The target was a polysaccharide biosynthesis domain-containing protein from Rhabditida, possibly a single domain of it. Its site was largely helical, with adjoining loops and strands, and mixed aromatic and aliphatic side chains with charged ones.

Target sequence: MSDIATQFNDAQNYINDPNIEIAWAIKASEYSSVHMNILMSVETTKLKLNKFQDDVYKYFREVFPDMDVFEINEVKLKGENKEKWRQFCEHFKETVDDYNFGTMLRIKADGIYDEANTIITQKVIFLAIEGARNIEGINEKFKEKYKLLYNQNNSDGNA

The starting design was a 91-residue minibinder that met this site with two helices and their connecting loop.

Starting sequence: MEELKKEIEELKKYIVGIIINLMQNSDKIKKFNDLVLSKGKNKGYDFSGDDIDDFQRAGHNILVDMEELKKSRKKLRKLRKELEELEKKAS

Structure prediction before any mutation:
Amino acid sequence: MSDIATQFNDAQNYINDPNIEIAWAIKASEYSSVHMNILMSVETTKLKLNKFQDDVYKYFREVFPDMDVFEINEVKLKGENKEKWRQFCEHFKETVDDYNFGTMLRIKADGIYDEANTIITQKVIFLAIEGARNIEGINEKFKEKYKLLYNQNNSDGNA
Amino acid sequence: MEELKKEIEELKKYIVGIIINLMQNSDKIKKFNDLVLSKGKNKGYDFSGDDIDDFQRAGHNILVDMEELKKSRKKLRKLRKELEELEKKAS
């Protein structure tokens, strides 16, 4: 990591760069790419997203025993399930650090992050749904599809 | 005119802070990706929940700071136009 003085000088140079927002948008897509790199690289059924992952998953399936985690129903999330999800998140307020921070979540588990397949939700909701996608084998099932889609969306980079 | 110049300089300082935070969090994302690519080759490696949590926090902070950067630079362009118009009137 560059030292503070170097970072300050670099930041001063960027204030007037007309392309800086575009440059940072590209860097923000790196976050999405890193999550997909994790899913493509590891045995996802063993992946823990938080030290309280097992607690989150257990309570998730107590509260939502039949919820489909493959595809998010945004209408229900913001409508009929909104209060149920609020109470769910508050359950972890004192346990999960930054429990309500905004986090990107894929709408459909068989796709990658892109504009049509991304929502921002609370961290604990992400832990519940993406954790279930890992534990229940959904992300492992689609690993090869992610590799195909990622190459199509990000041009010819890495194979 | 002096008040506007002061406002512009304060906004520039604020934008510098946003960019520094973006740089720091981007570096965290890059370092974590290096860890993923190196350790993902060792089948059976189990990333800690703390590592994932730190990655998520960096991602959240980038999203917040990108939005704030966009807003702040738009404001800076507006203030600079106002200063330019005042300087034309002063000539």

All structures and effects described here came from computation, and none was measured experimentally. Each mutant was built on and compared with the reference, the best design up to that point, which only a better-ranked mutant replaced. Swaps always denote binder residues.

## Mutant I20Y

Ile20, in the binder's first helix, rested against target Phe8. Swapping it for tyrosine left the ranking about the same. The ring kept that contact and reached target Gln7, apparently to little advantage.

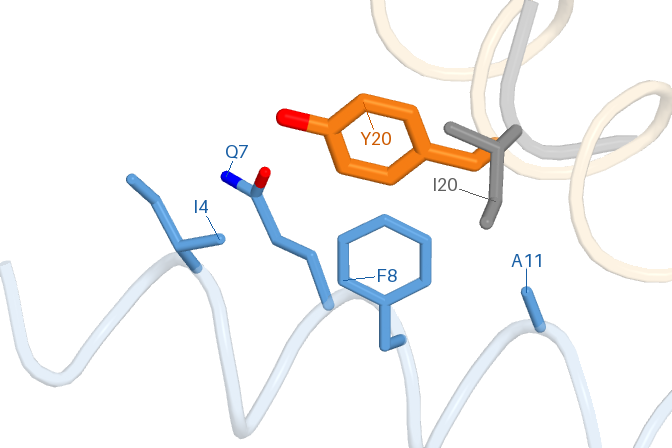
I20Y beside target Gln7 and Phe8, with the old side chain gray, the new one orange and target residues blue. Throughout, dashed lines are the polar contacts of just the one model drawn; a bond that most other predictions lack is treated as absent in the text.

## Mutant L22M

L22M replaced a first-helix leucine lying against target Trp24. The predicted effect was neutral. Methionine met the same ring, suggesting that either nonpolar side chain could cover it.

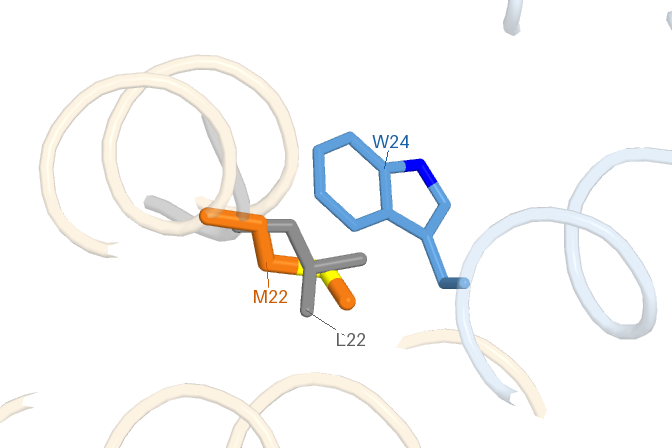
L22M next to target Trp24.

## Mutant K12V

Lys12 of the binder's first helix, which only grazed target Ile15, became valine. This mutant ranked level with the reference. Valine settled against Ile15 and binder Ile19 reached target Ile20, but these nonpolar additions seemed to matter little.

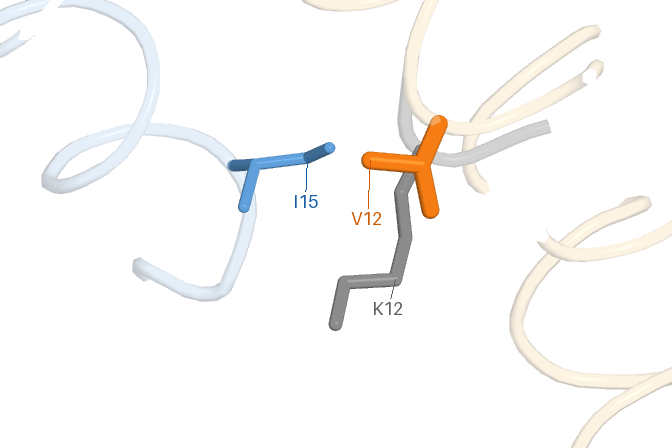
K12V next to target Ile15.

## Mutant K12W

The same lysine, at the fringe of target Ile15, was next swapped for tryptophan. The result was a poorer predicted binder. Tryptophan could not be placed reliably, so difficulty in accommodating its bulk remained only a possible explanation.

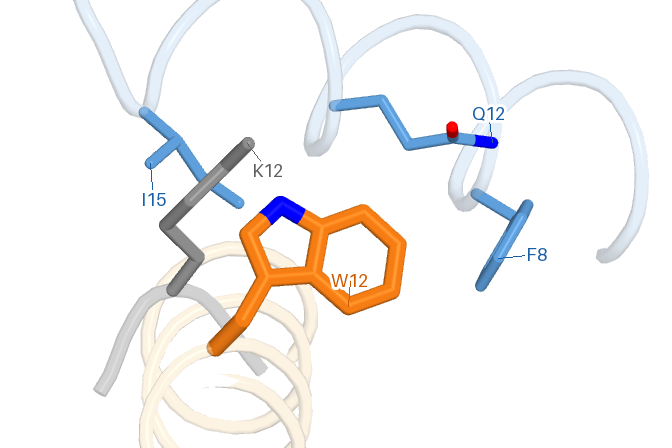
K12W with target Phe8, Gln12 and Ile15.

## Mutant I29V/M66L

I29V shortened a first-helix residue touching target Tyr31, while M66L altered a second-helix residue lying across target Trp24 and Ala25. Together they made no appreciable difference to the ranking. Valine retained Tyr31 and leucine retained Trp24 but not Ala25, so preserving the aromatic partners may have sufficed.

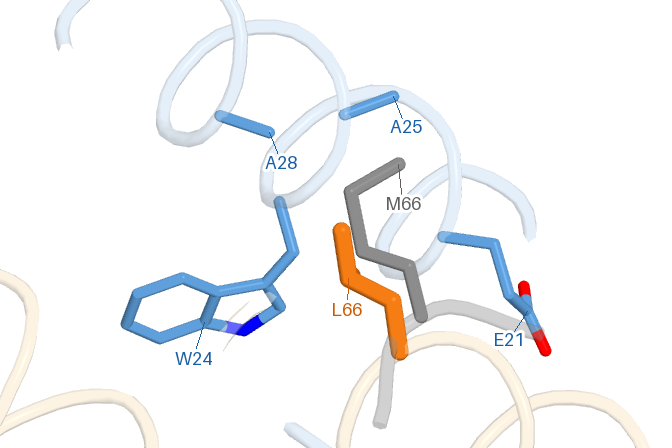
M66L among target Glu21, Trp24, Ala25 and Ala28.

## Mutant G40Y/G59L

G40Y in the first helix and G59L in the second replaced glycines that scarcely reached target Ser41 and Tyr31, respectively. Predicted binding was essentially unchanged. The tyrosine leaned on target Ser41 and the leucine on target Tyr31 and Met104. Other contacts shifted, with binder Ile62 losing target Ala28, and gains and losses may have cancelled.

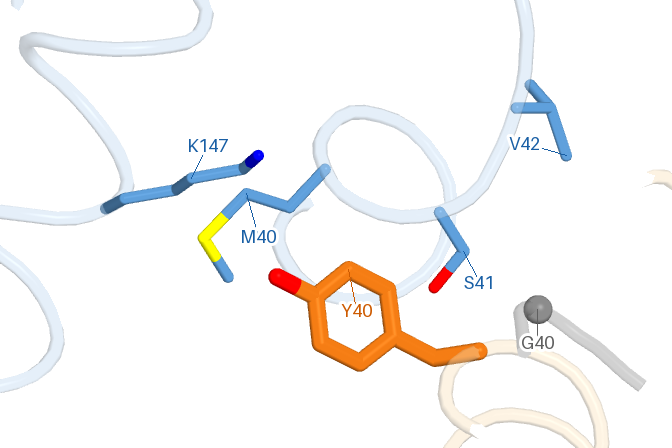
G40Y near target Met40, Ser41, Val42 and Lys147.

## Mutant I52M

Binder Ile52, in the second helix, sat against target Leu47 and Leu49. With methionine in its place the design ranked better and became the reference. Met52 kept both leucines and extended to target Ile38 and Lys48, probably because a longer, unbranched chain fitted this largely nonpolar patch more fully. Binder Gln56 also gained a hydrogen bond to the backbone of target Leu49, while binder Lys30 came near the like-charged target Lys27.

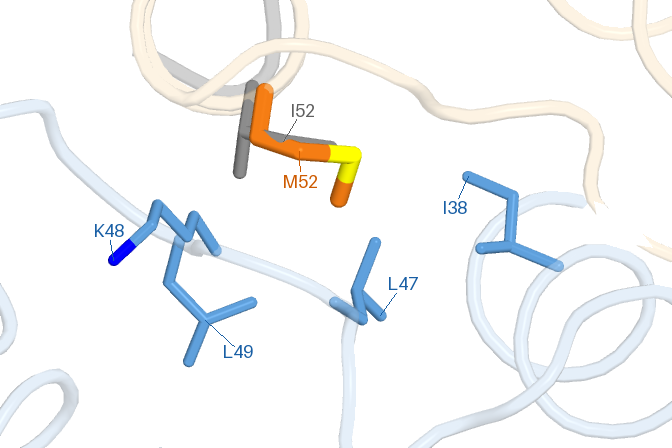
I52M among target Ile38, Leu47, Lys48 and Leu49.

## Mutant Q56I

Q56I removed that second-helix glutamine, which touched target Phe126 besides bonding to the target Leu49 backbone. The predicted effect was positive, and the swap was carried forward. Isoleucine gave up the hydrogen bond but stayed against Phe126. A compact hydrophobic side chain plausibly suited these surroundings better than an amide, which is costly to remove from water.

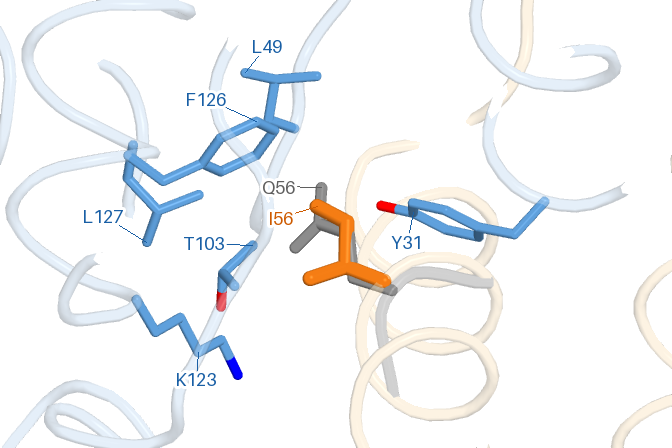
Q56I with target Tyr31, Leu49, Phe126 and Leu127.

## Mutant R80T

Arg80, late in the binder's second helix, formed a hydrogen bond with target Asn16. Its threonine mutant was predicted to bind about as well as the reference. Threonine made no lasting target contact, and binder Lys12 lost its contact with target Ile15, suggesting that these outlying interactions were dispensable.

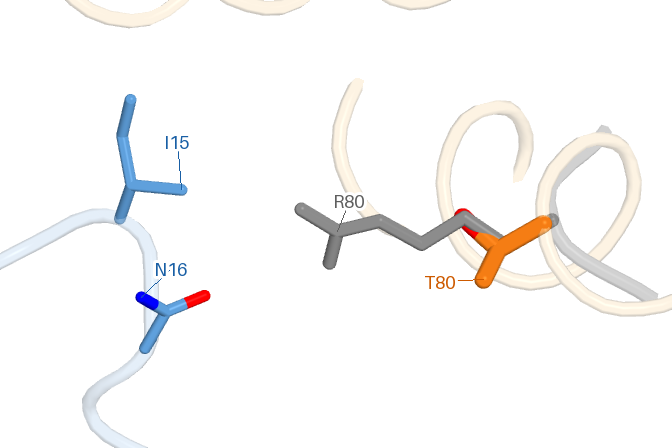
R80T near target Ile15 and Asn16.

## Mutant I56Y/K70H

In the second helix, I56Y replaced the isoleucine on target Phe126, and K70H a lysine that just brushed target Glu21. The pair ranked worse. Tyrosine touched target Leu49 and Phe126, histidine remained marginal, and among other shifts binder Met52 lost target Lys48. Crowding by the tyrosine was a plausible cause, although the two swaps were not separated.

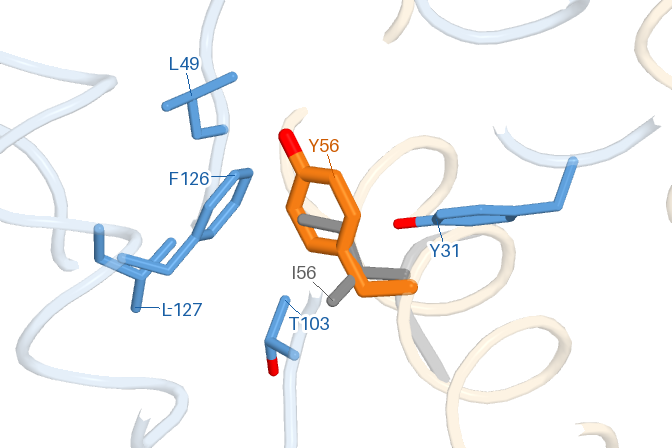
I56Y with target Tyr31, Leu49 and Phe126.

## Mutant M23W/Y45L

M23W enlarged a first-helix residue contacting target Asp10, Tyr14 and Trp24, and Y45L replaced a loop tyrosine that skimmed target Val42. The ranking hardly moved. Tryptophan added target Gln7 and Ala11, whereas leucine found no stable partner. Both swaps may have been neutral, or one may have offset the other.

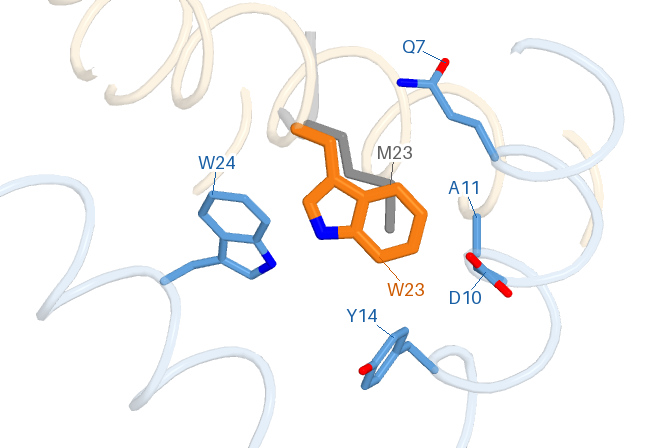
M23W among target Gln7, Asp10, Ala11, Tyr14 and Trp24.

## Mutant Y45W/D46Q

Y45W and D46Q both altered the binder's loop, where Tyr45 hardly met target Val42 and Asp46 had no persistent target contact. This mutant was a better predicted binder, and both swaps entered the reference. Tryptophan lay against Val42, while glutamine touched target Val42 and Leu47 and hydrogen-bonded to the backbone of target Glu43. Closer engagement of the loop probably explained the gain, though neither swap could be credited alone.

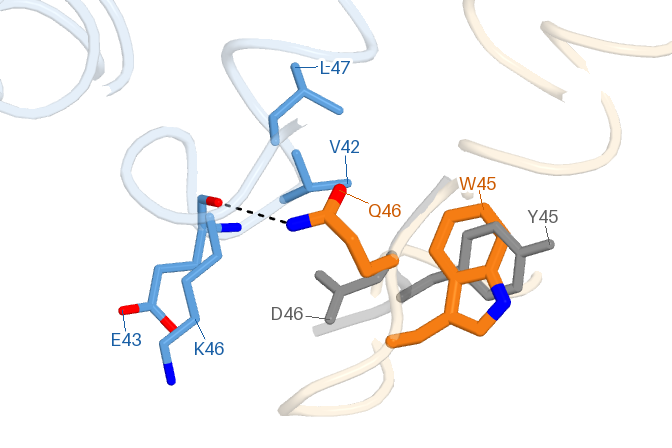
Y45W and D46Q beside target Val42, Glu43, Lys46 and Leu47.

## Mutant I29V

I29V was then made by itself, in a reference where binder Ile29 contacted target Glu30, Tyr31 and Val34. It ranked neither better nor worse. Valine kept Tyr31 and Val34, and binder Leu69 lost target Ile20. As in the earlier double mutant, the smaller branched side chain appeared adequate.

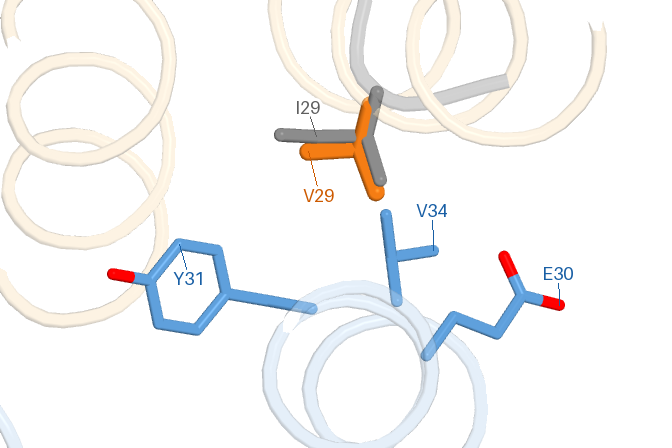
I29V facing target Glu30, Tyr31 and Val34.

## Mutant I56W

Binder Ile56, by now against both Leu49 and Phe126 of the target, was swapped for tryptophan. The predicted effect was negative. The indole kept those partners, reached target Tyr31 and His35, and hydrogen-bonded to the Leu49 backbone. However, binder Asp53 traded its hydrogen bond with target Asn50 for simple contact, and binder Met52 and Ile29 lost target Lys48 and Glu30, respectively. As suspected for tyrosine, a large ring seemed to fit only at the expense of other residues.

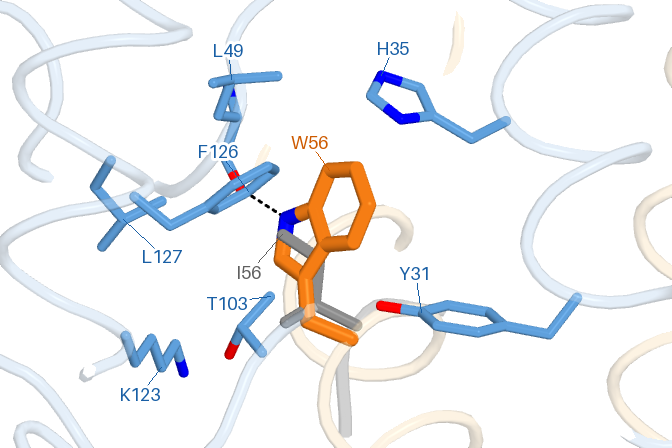
I56W among target Tyr31, His35, Leu49 and Phe126.

## Mutant D53Q/R73E

D53Q and R73E changed charges on the second helix. Binder Asp53 had a hydrogen bond to target Asn50 and a salt bridge to target Lys123. Binder Arg73 paired with target Glu21, touched target Ile20 and hydrogen-bonded to the target backbone at Ile15 and Asp17.

The mutant was predicted to bind worse. Glutamine touched Asn50 and formed a backbone-to-backbone hydrogen bond with target Leu49, while glutamate stayed on target Ile20 but brought its negative charge near Glu21. Both salt bridges and the original hydrogen bonds disappeared, as did the bond from binder Arg80 to target Asn16. Lost polar pairing and new repulsion were the likely causes, with each swap's share unknown.

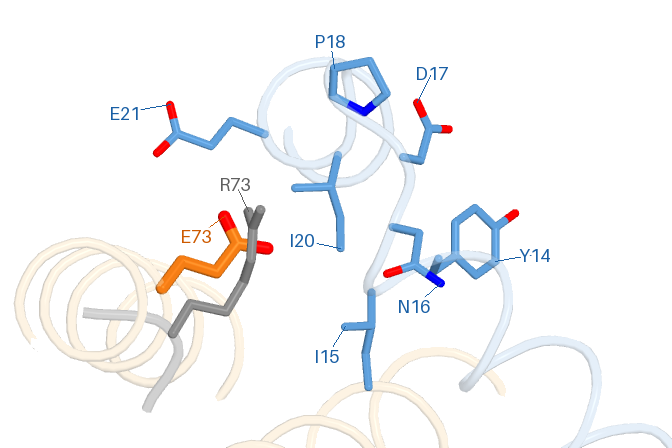
R73E near target Ile15, Asp17, Ile20 and Glu21.

## Mutant I19L

I19L moved the branch point of a first-helix side chain resting on target Ala11 and Tyr14. The ranking stayed much as it was. Leucine kept Ala11 and exchanged Tyr14 for target Ile20, which binder Leu69 no longer touched, apparently an even trade of nonpolar contacts.

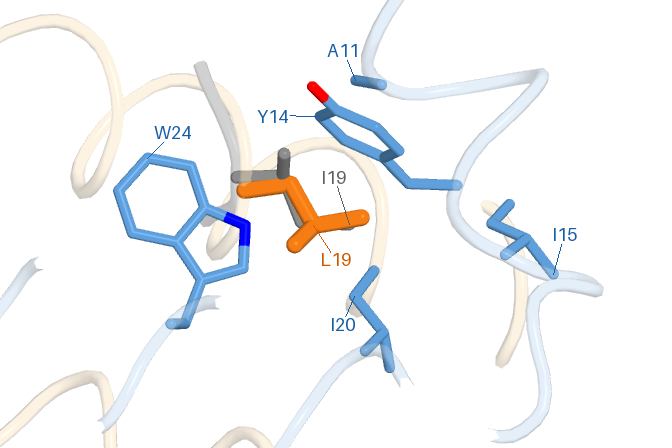
I19L with target Ala11, Tyr14 and Ile20.

## The final design and its interface

The best design carried Y45W, D46Q, I52M and Q56I. It ranked far better than the start, and its interface was predicted with confidence.

Final sequence: MEELKKEIEELKKYIVGIIINLMQNSDKIKKFNDLVLSKGKNKGWQFSGDDMDDFIRAGHNILVDMEELKKSRKKLRKLRKELEELEKKAS

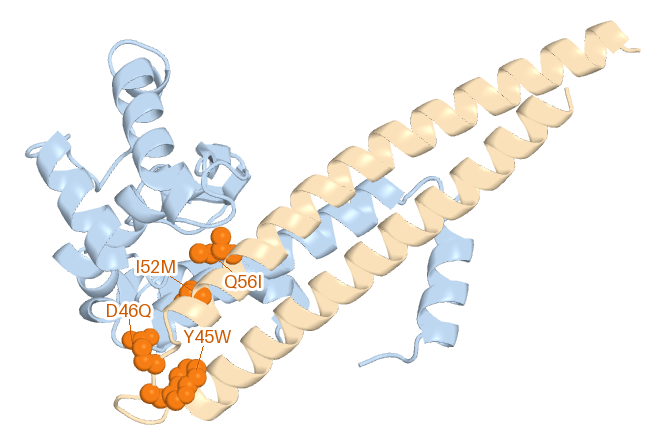
The final complex, with the target pale blue, the binder pale orange and side chains that differ from the start as orange spheres.

The predictions favored a close fit around the target loop from Val42 to Leu49 and at target Phe126. On the binder, this meant flexible, nonpolar methionine at 52, compact aliphatic isoleucine at 56, and tryptophan with glutamine at 45 and 46. They also favored retaining binder Asp53 and Arg73, tested only together, opposite target Lys123 and Glu21.

Binder positions 19, 22, 23, 29 and 66 covered the target's helices and tolerated the hydrophobic alternatives tried, without gain. Binder Val16, Phe55 and His60 also supported the modelled interface but were never varied. The changes to avoid, by these predictions, were tryptophan at binder position 12, large aromatic rings at 56, and neutralizing 53 while reversing the charge at 73.